# Binding a helical patch on an HPt domain: a worked example

The target is the HPt domain-containing protein from Marinoscillum. HPt domains relay phosphoryl groups in bacterial signaling.

Target sequence: MANTGENFRTDIDRDYFKGILNAFVREMPEKLRFLALASRHGDFAEVGFIAHHIAARCEVIAANEISATARQLEVEANSHSSNVSHSVRSLVNDMQKFMQQMGYDMADQSHS

The binder is an antibody Fv with a heavy chain (HC) and a light chain (LC), each numbered sequentially as shown.

Starting binder sequence: VH: EVQLQQSGTVLARPGASVKMSCEASGYDFTKYNIHWVKQRPGQGLEWIGAINPKSGETSYIQKFKGKAKLTAVTSTTSVYMELSSLTNEDSAVYYCTLMRFPRAYNYWGQGTLVTVSA VL: EIVLTQSPVTLSVTPGDSVSLSCRASRDIENVLHWFQQTSHESPRLLIKYASQLVSGIPSRFSGSGSGTDFTLSINSVETEDFGMYFCQQLYEHLITFGGGTKLEIK

Predicted structure:
Amino acid sequence: MANTGENFRTDIDRDYFKGILNAFVREMPEKLRFLALASRHGDFAEVGFIAHHIAARCEVIAANEISATARQLEVEANSHSSNVSHSVRSLVNDMQKFMQQMGYDMADQSHS
Amino acid sequence: EVQLQQSGTVLARPGASVKMSCEASGYDFTKYNIHWVKQRPGQGLEWIGAINPKSGETSYIQKFKGKAKLTAVTSTTSVYMELSSLTNEDSAVYYCTLMRFPRAYNYWGQGTLVTVSA
Amino acid sequence: EIVLTQSPVTLSVTPGDSVSLSCRASRDIENVLHWFQQTSHESPRLLIKYASQLVSGIPSRFSGSGSGTDFTLSINSVETEDFGMYFCQQLYEHLITFGGGTKLEIK
Repeated sequence: MANTGENFRTDIDRDYFKGILNAFVREMPEKLRFLALASRHGDFAEVGFIAHHIAARCEVIAANEISATARQLEVEANSHSSNVSHSVRSLVNDMQKFMQQMGYDMADQSHS
Repeated sequence: EVQLQQSGTVLARPGASVKMSCEASGYDFTKYNIHWVKQRPGQGLEWIGAINPKSGETSYIQKFKGKAKLTAVTSTTSVYMELSSLTNEDSAVYYCTLMRFPRAYNYWGQGTLVTVSA
Repeated sequence: EIVLTQSPVTLSVTPGDSVSLSCRASRDIENVLHWFQQTSHESPRLLIKYASQLVSGIPSRFSGSGSGTDFTLSINSVETEDFGMYFCQQLYEHLITFGGGTKLEIK
């Protein structure tokens, strides 16, 4: 794309944000897999730890609804709630849907 | 530093029950599960089960359901395993271990030798 | 329950040899397999986590590979301290299982 002076900062900001989103989509599947493993083993400390980091990563990209879900899971895990297993499955499902839509949105941006 | 100190050698007769201990130190006892593993002399490792020391919830592999019973006492930061209806097949070293998932690091007790003989 | 089959049962080698130990799972366990070493009368020591990740403090002559059902632990140039038992462990399901072990012994 030919660079105009007016759009130079916008193009850099757009590329920077694309880099953050790409890292999020690349890294999140392993976090979700480990979250599910920790939950299956009843390791509530690890569920809480992973949920904490998922929430923080969601906040970086302003995915506030999923971040709130992850923060709630962190609370449930720290209290060893019987709801943890269900909440883990729910978070994993919601995040997978979010990442599919975000991956589509990123591919769609390549046409615009 | 994390330590798991296990109780001493047990000599028992067939049909008896034994109870062994694993005292944890160097970390927040209620935060992580304690796992138990059996090893007969010169043989492989068998996972027995695990206990959540905060809730008291347990899990066991099928072979050890009804054979092993895990309990935890927060005030002494200790986990106990009771083996019932002992046979010579129960003669083994029994380890307690702290396993974390998914960023595993493992701490093992020194083992408790159980010998079952008539 | 997931069965782990280790082979060979015994492997006799001379120090300096390079060896490979096999672990096969009865079903797909992704990469959720750990390798342990147990040398004479000590508690087991974690060597490799998640099939291929070397644990901090473990010598680089150890490596792991595989995913799904077939896994390999490799030791490049065996040293005298390496003789002992080697076990694979799966954590894919909450019911943890170990392989039967491979004994690495001096020829």

The site is mostly helical. It offers Glu30, Arg33, Phe34, Leu37, Arg40, His41, Phe44, Ala45, Glu46, Phe49, Asn78 and Ser79, with Gly42, Asp43 and His80 in loops. Acids, bases and greasy side chains therefore lie close together.

Structures and outcomes alike are computed here; they are plausible but have not been tested by experiment. Each round tries substitutions on the working design, meaning the best design so far. The model does not place the starting binder reliably, so its contacts cannot yet be read.

## 1. HC F101I with LC H94Y

HC Phe101 sits in CDR-H3 and LC His94 in CDR-L3. Neither has a contact that can be trusted. The first substitution trades an aromatic ring for a smaller aliphatic chain, and the second trades imidazole for phenol.

The F101I and H94Y variant will presumably show weaker predicted binding than the working design, which stays unchanged. The new pose is no clearer, so the contacts offer no explanation.

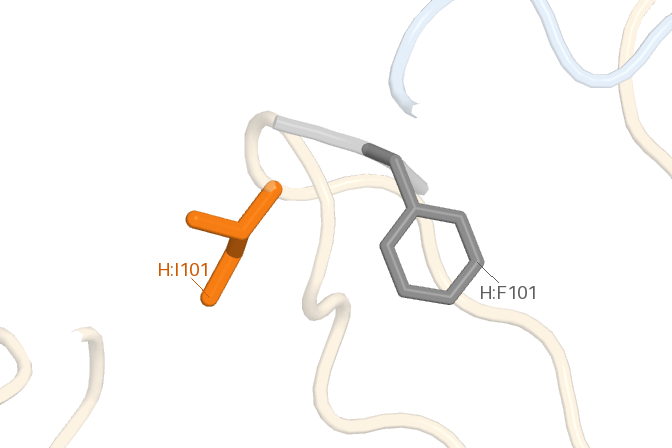
Close-up of HC F101I, old side chain gray and new one orange, with the old binder laid onto the new pose; target residues would be blue, but none is close enough to be drawn. Dashes in these pictures mark polar contacts in a single prediction; the discussion ignores those that don't recur across predictions.

## 2. HC R103L with LC L91R

This round removes a positive charge from CDR-H3 at HC Arg103 and adds one to CDR-L3 at LC Leu91. The contacts of both old residues remain uncertain.

Flagging R103L with L91R: probably looser than the working design, which is kept. The variant's pose is also unreliable. One possible reason is that leucine cannot pair with the acids on this target as arginine can.

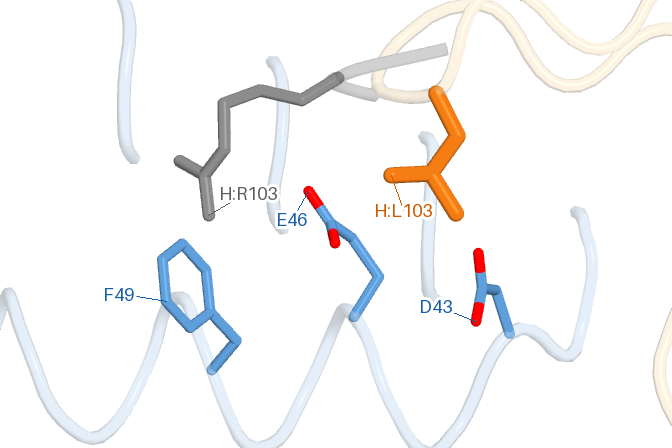
Close-up of HC R103L with target residues Asp43, Glu46 and Phe49.

## 3. HC F101D with LC E30S

HC Phe101 becomes a short acid, while LC Glu30, in CDR-L1, gives up its acid for a small hydroxyl. Again, no dependable contacts are known for either original residue.

Predicted change in binding for F101D with E30S: a decrease. The working design stands. No trustworthy pose emerges, and the effects of the two substitutions cannot be separated.

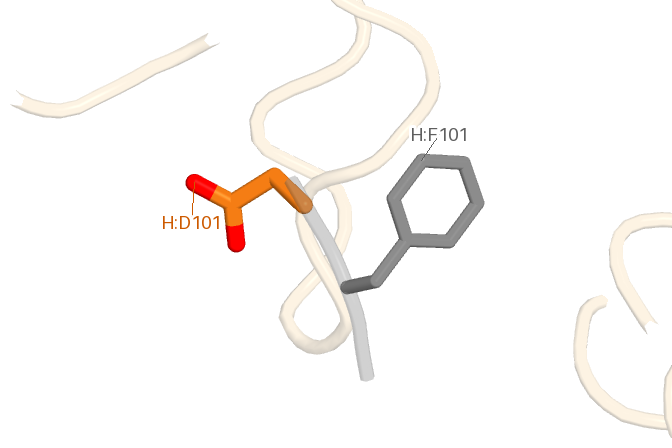
Close-up of HC F101D, with the old binder laid onto the new pose; no target residue is close enough to be drawn.

## 4. LC N31D

A single substitution in CDR-L1 turns LC Asn31 into aspartate. The two side chains are nearly the same size, but the new one carries a negative charge. What Asn31 touched is unknown.

Here N31D raises binding, according to the prediction, and it is carried forward. LC Asp31 now forms a salt bridge with target Arg33. Opposite charges attract, which likely accounts for at least part of the gain.

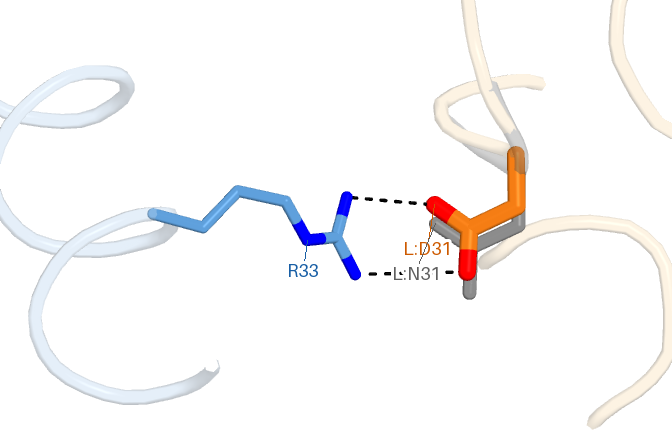
Close-up of LC N31D with target residue Arg33.

## 5. HC P102G with LC Y50W

The contacts of the working design can now be read. HC Pro102, in CDR-H3, lies against target Phe34, Glu46 and Ile50. LC Tyr50, in CDR-L2, rests on target Phe34 and Leu37. Glycine replaces the first and tryptophan the second.

The P102G and Y50W variant is predicted to show far weaker binding than the working design, which is retained. Its pose is no longer dependable. Glycine has no side chain to replace proline's packing, a likely contributor, though the share due to tryptophan is unknown.

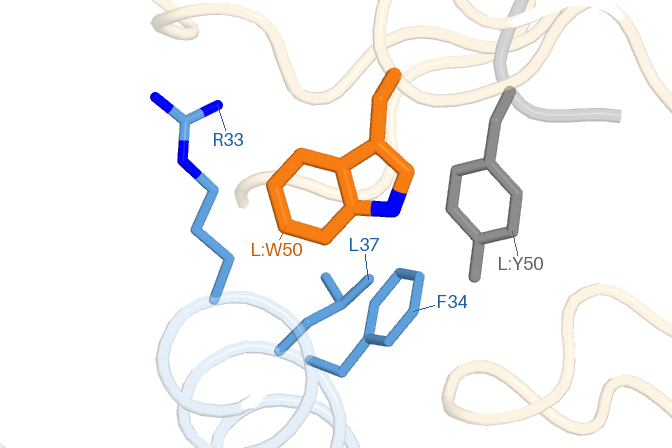
Close-up of LC Y50W with target residues Arg33, Phe34 and Leu37.

## 6. HC P102L with LC Y92T

HC Pro102, still against target Phe34, Glu46 and Ile50, becomes leucine. LC Tyr92, in CDR-L3, becomes threonine; its backbone hydrogen-bonds to target Arg40.

Flagging P102L with Y92T: probably much looser than the working design, which remains in place. The model loses a clear placement. Leucine is greasy but lacks proline's rigid ring, which may matter here. The threonine's effect cannot be isolated.

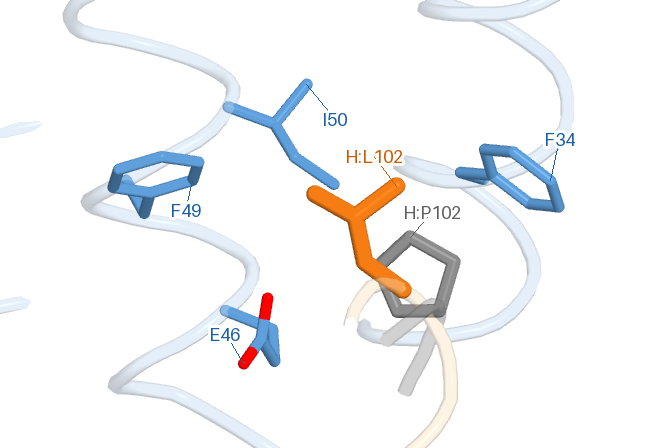
Close-up of HC P102L with target residues Phe34, Glu46, Phe49 and Ile50.

## 7. HC R103Q with LC D31Q

HC Arg103 forms a salt bridge with target Glu46 and also packs against it and Phe49. LC Asp31 pairs with target Arg33. Both become glutamine, which is polar but uncharged.

Predicted change in binding for R103Q with D31Q: a large decrease. The working design is unchanged. No reliable pose remains, and neutral glutamine can form neither salt bridge, which is the likeliest reason.

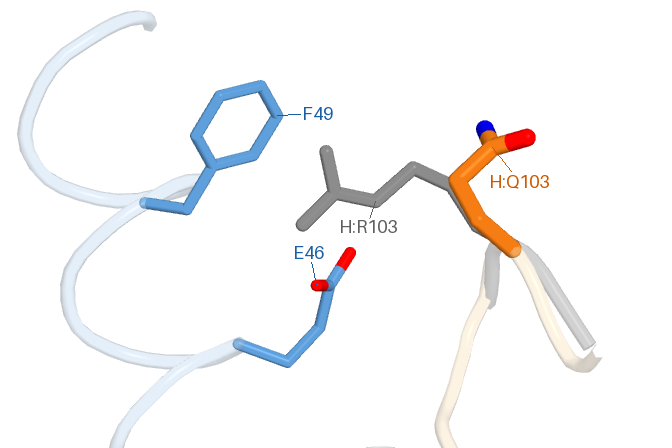
Close-up of HC R103Q with target residues Glu46 and Phe49.

## 8. HC P102K with LC Y92V

HC Pro102, which touches target Phe34, Glu46 and Ile50, becomes lysine. LC Tyr92, whose backbone bonds to target Arg40, becomes valine.

Here P102K with Y92V lowers binding sharply, by the model's estimate, and neither is kept. The variant has no settled pose. A long, charged chain is probably a poor substitute for compact proline beside Phe34 and Ile50, but valine may contribute as well.

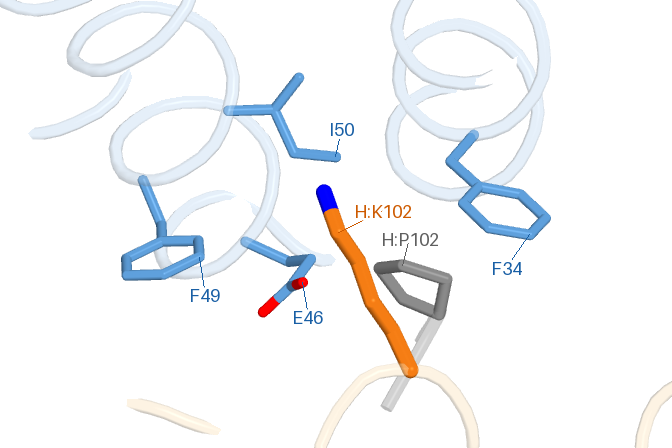
Close-up of HC P102K, the variant laid onto the earlier design's pose, with target residues Phe34, Glu46, Phe49 and Ile50.

## 9. HC R100L with HC P102R

Both substitutions fall in CDR-H3. HC Arg100 forms a salt bridge with target Glu46, and HC Pro102 packs on Phe34, Glu46 and Ile50. Leucine replaces the arginine, and arginine replaces the proline.

The R100L and P102R variant is expected to show weaker binding than the working design, which continues. Its placement is uncertain. Leucine cannot pair with Glu46, and the arginine two positions along does not seem to make up for that.

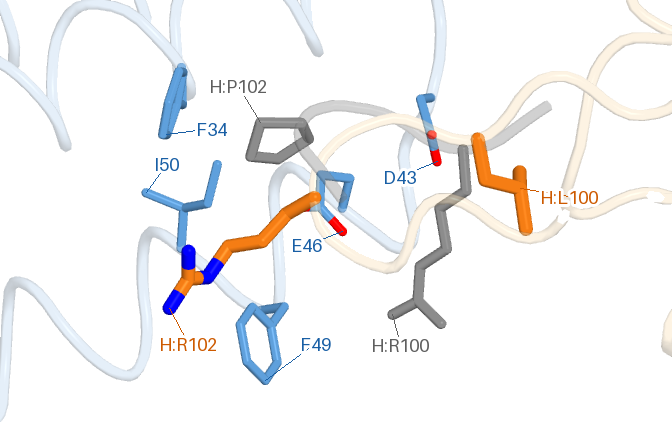
Close-up of HC R100L and P102R with target residues Phe34, Asp43, Glu46, Phe49 and Ile50.

## 10. LC D31S with LC Y92F

LC Asp31, the partner of target Arg33, becomes serine. LC Tyr92 loses only its hydroxyl on becoming phenylalanine; its known contact, with target Arg40, runs through the backbone.

Flagging D31S with Y92F: probably far looser than the working design, which is kept. The contacts can no longer be assigned. Uncharged serine cannot form the salt bridge with Arg33, a likely part of the loss.

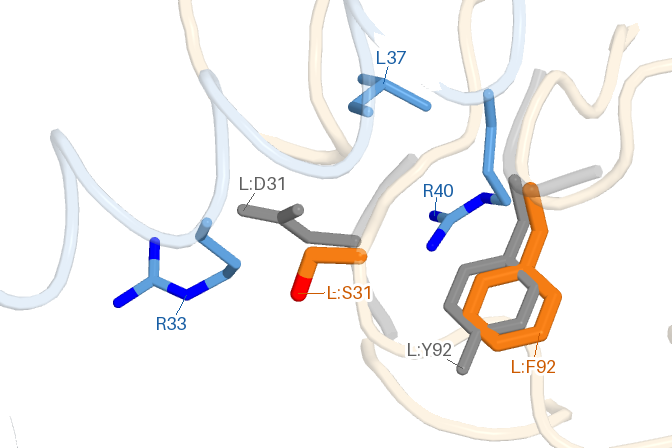
Close-up of LC D31S and Y92F with target residues Arg33, Leu37 and Arg40.

## 11. LC L91W with LC Y92I

These neighbors in CDR-L3 both hold the target through their backbones, LC Leu91 at His41 and LC Tyr92 at Arg40. Tryptophan replaces the leucine, and isoleucine replaces the tyrosine.

Predicted change in binding for L91W with Y92I: a large increase. Both are carried forward. The two backbone bonds persist, LC Trp91 now also packs on His41, and LC Glu93 gains a salt bridge with Arg40. In exchange, HC Phe101 loses its packing on His41 and its backbone bond to Asp43, and HC Pro102 leaves Ile50. Tryptophan's broad aromatic surface against His41 probably helps, though the pair was tested only together.

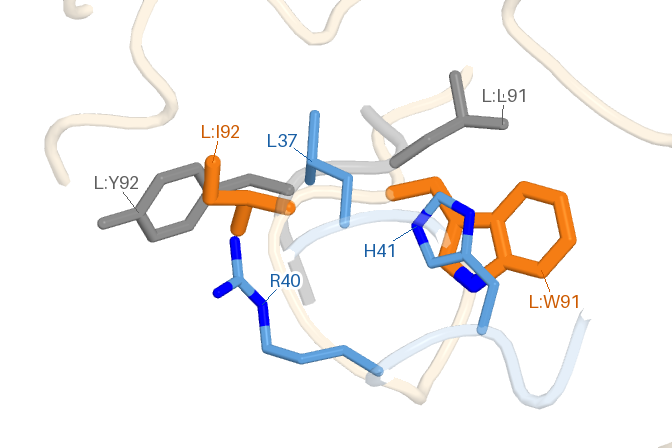
Close-up of LC L91W and Y92I with target residues Leu37, Arg40 and His41.

## 12. HC F101I with LC H94R

HC F101I returns in a changed setting, where Phe101 makes only marginal contact with target Asp43 and Glu46. LC His94, which just grazes target Arg40, becomes arginine.

Here F101I with H94R raises binding, the model predicts, and both join the working design. HC Ile101 has no lasting contact, and LC Arg94 still only grazes Arg40. Nearby, the LC Trp91 side chain gains a hydrogen bond to His41, as does the LC Glu93 backbone. Against this, HC Pro102 no longer packs on Phe34, and LC Asp31 now lies near target Glu30, a like charge. The new side chains' own contacts do not explain the gain; the changes around them may.

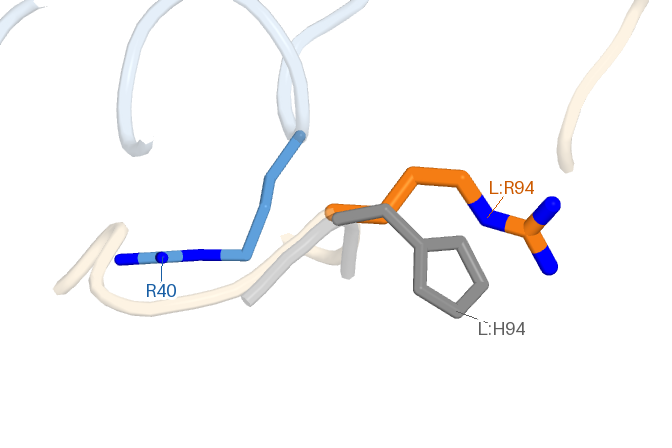
Close-up of LC H94R with target residue Arg40.

## 13. LC W91V with LC E93D

LC Trp91 packs on target His41 and hydrogen-bonds to it through both side chain and backbone. LC Glu93 forms a salt bridge with Arg40 and a backbone bond to His41. Valine and aspartate replace them.

The W91V and E93D variant will presumably show far weaker predicted binding than the working design, which stays. Its pose is unreliable. Valine offers neither an aromatic surface nor a side-chain hydrogen bond, a probable cause; the shorter acid's share is unresolved.

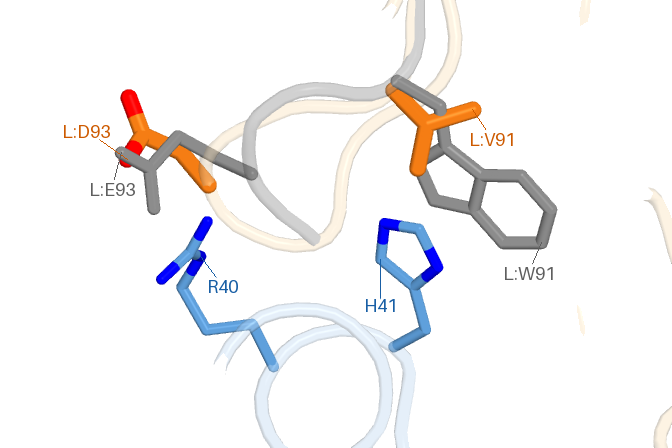
Close-up of LC W91V and E93D, the variant laid onto the earlier design's pose, with target residues Arg40 and His41.

## 14. LC Y50R

Tested alone, this substitution swaps the ring of LC Tyr50, which packs on target Phe34, for a long, positively charged chain.

Flagging Y50R: probably much looser than the working design, which is retained. LC Arg50 still packs on Phe34, yet HC Asn33 loses its hydrogen bond to the Gly42 backbone, and LC Glu93 loses its backbone bond to His41. A charged chain is likely a poorer match for Phe34 than an aromatic ring.

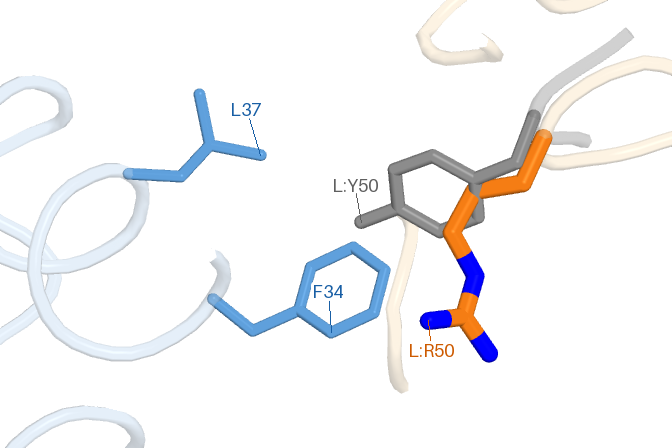
Close-up of LC Y50R with target residues Phe34 and Leu37.

## 15. HC P102K

Lysine is tried at HC Pro102 again, this time alone. In the present pose the proline packs on target Glu46.

Predicted change in binding for P102K: a large decrease. The proline stays. The variant's contacts cannot be read with confidence. Lysine's charge is opposite to that of Glu46, but this apparently does not offset the loss of proline's compact, rigid ring.

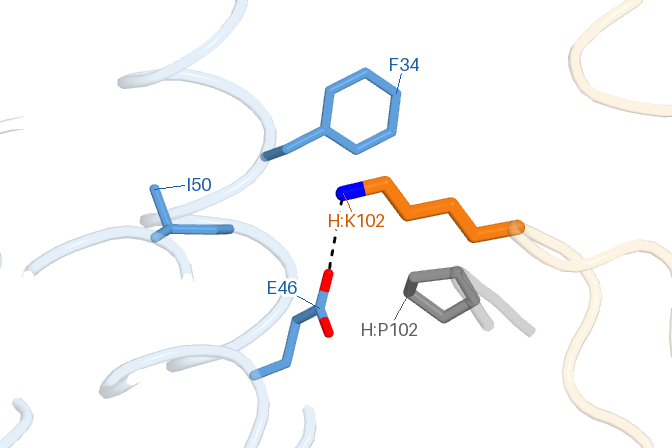
Close-up of HC P102K with target residues Phe34, Glu46 and Ile50.

## 16. HC N52R with LC Y50S

HC Asn52, in CDR-H2, hydrogen-bonds to target His80, and LC Tyr50 packs on Phe34. Arginine replaces the first and serine the second.

Here N52R with Y50S lowers binding greatly, on the model's reckoning, and the working design is unchanged. HC Arg52 finds new contacts, bonding to the Gly42 backbone and packing on Gly42 and Phe44, while HC Arg103 packs on Glu46. However, HC Pro102 loses its packing on Glu46, and LC Ser50 makes no lasting contact. Serine is probably too small to replace tyrosine's ring, though the two effects remain mixed.

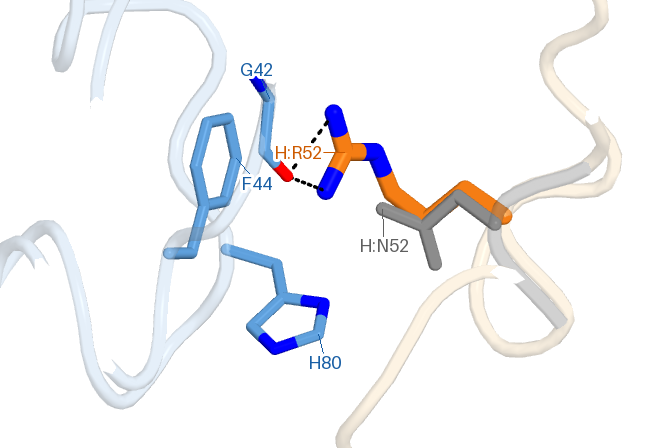
Close-up of HC N52R with target residues Gly42, Phe44 and His80.

## 17. LC E30R with LC V32I

In CDR-L1, LC Glu30 forms a salt bridge with target Arg33, and LC Val32 packs on Leu37. Arginine reverses the charge of the first, while isoleucine slightly enlarges the second.

The E30R and V32I variant is predicted to show far weaker binding than the working design, which is kept. LC Arg30 pairs instead with target Glu74 and packs on His52, and LC Ile32 only brushes Glu74 and Asn78. The hydrogen bonds to His41 from the LC Trp91 side chain and LC Glu93 backbone disappear. Arginine would repel Arg33, which may help explain the shift.

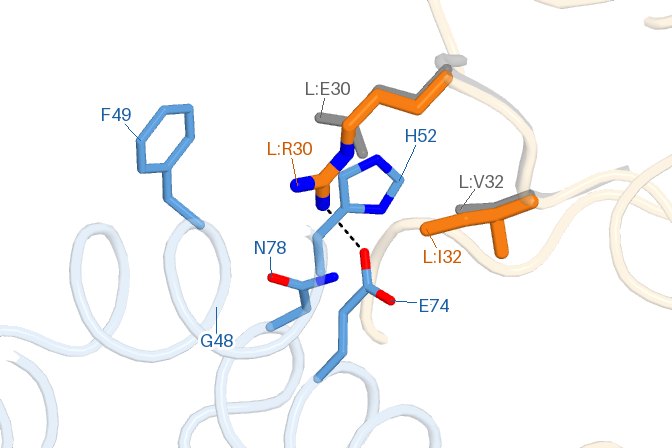
Close-up of LC E30R and V32I, with the old binder laid onto the new pose and target residues Gly48, Phe49, His52, Glu74 and Asn78.

## The resulting design

The overall best carries HC F101I and LC N31D, L91W, Y92I and H94R. It is predicted to bind far better than the starting binder, and its modelled interface is confident.

Final binder sequence: VH: EVQLQQSGTVLARPGASVKMSCEASGYDFTKYNIHWVKQRPGQGLEWIGAINPKSGETSYIQKFKGKAKLTAVTSTTSVYMELSSLTNEDSAVYYCTLMRIPRAYNYWGQGTLVTVSA VL: EIVLTQSPVTLSVTPGDSVSLSCRASRDIEDVLHWFQQTSHESPRLLIKYASQLVSGIPSRFSGSGSGTDFTLSINSVETEDFGMYFCQQWIERLITFGGGTKLEIK

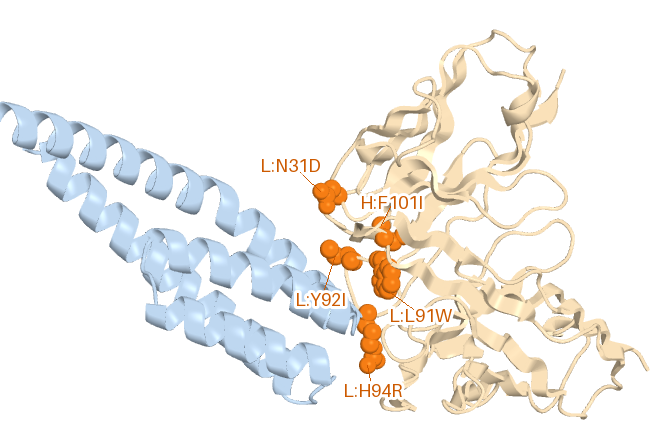
The whole final complex, target pale blue and binder pale orange, with the side chains that differ from the start shown as orange spheres.

## What this target wants from a binder

The predictions favor matching charge on both sides of the site. Target Arg33 calls for acids in CDR-L1: aspartate at LC 31 is predicted to improve on asparagine by itself, and glutamate at LC 30 is best left alone, though its replacements were tried only in pairs. Target Glu46 and Asp43 call for the opposite charge, supplied by HC Arg100 and Arg103. Neutral replacements there coincide with predicted losses, again always in company.

Target His41 and Arg40 favor a CDR-L3 with a large aromatic at LC 91 and an acid at LC 93, on evidence from paired substitutions. Isoleucine suits LC 92 alongside Trp91, where the known contact is through the backbone.

Two positions seem to need a particular shape. LC 50 wants tyrosine's ring against Phe34; arginine alone costs much of the predicted binding, and tryptophan and serine fare badly in pairs. HC 102 wants proline: lysine fails in the model even alone, and glycine, leucine and arginine do no better in combination.

HC 101 and LC 94 make little direct contact, and their preferences seem to depend on the surrounding design. HC Asn52, which bonds to His80, is best kept, with the caution that its one replacement came with another change.

Above all, the predictions advise against neutralizing or reversing the paired charges, giving up the aromatic rings at LC 50 and LC 91, or replacing HC Pro102. A new contact is not enough if it disturbs the existing network.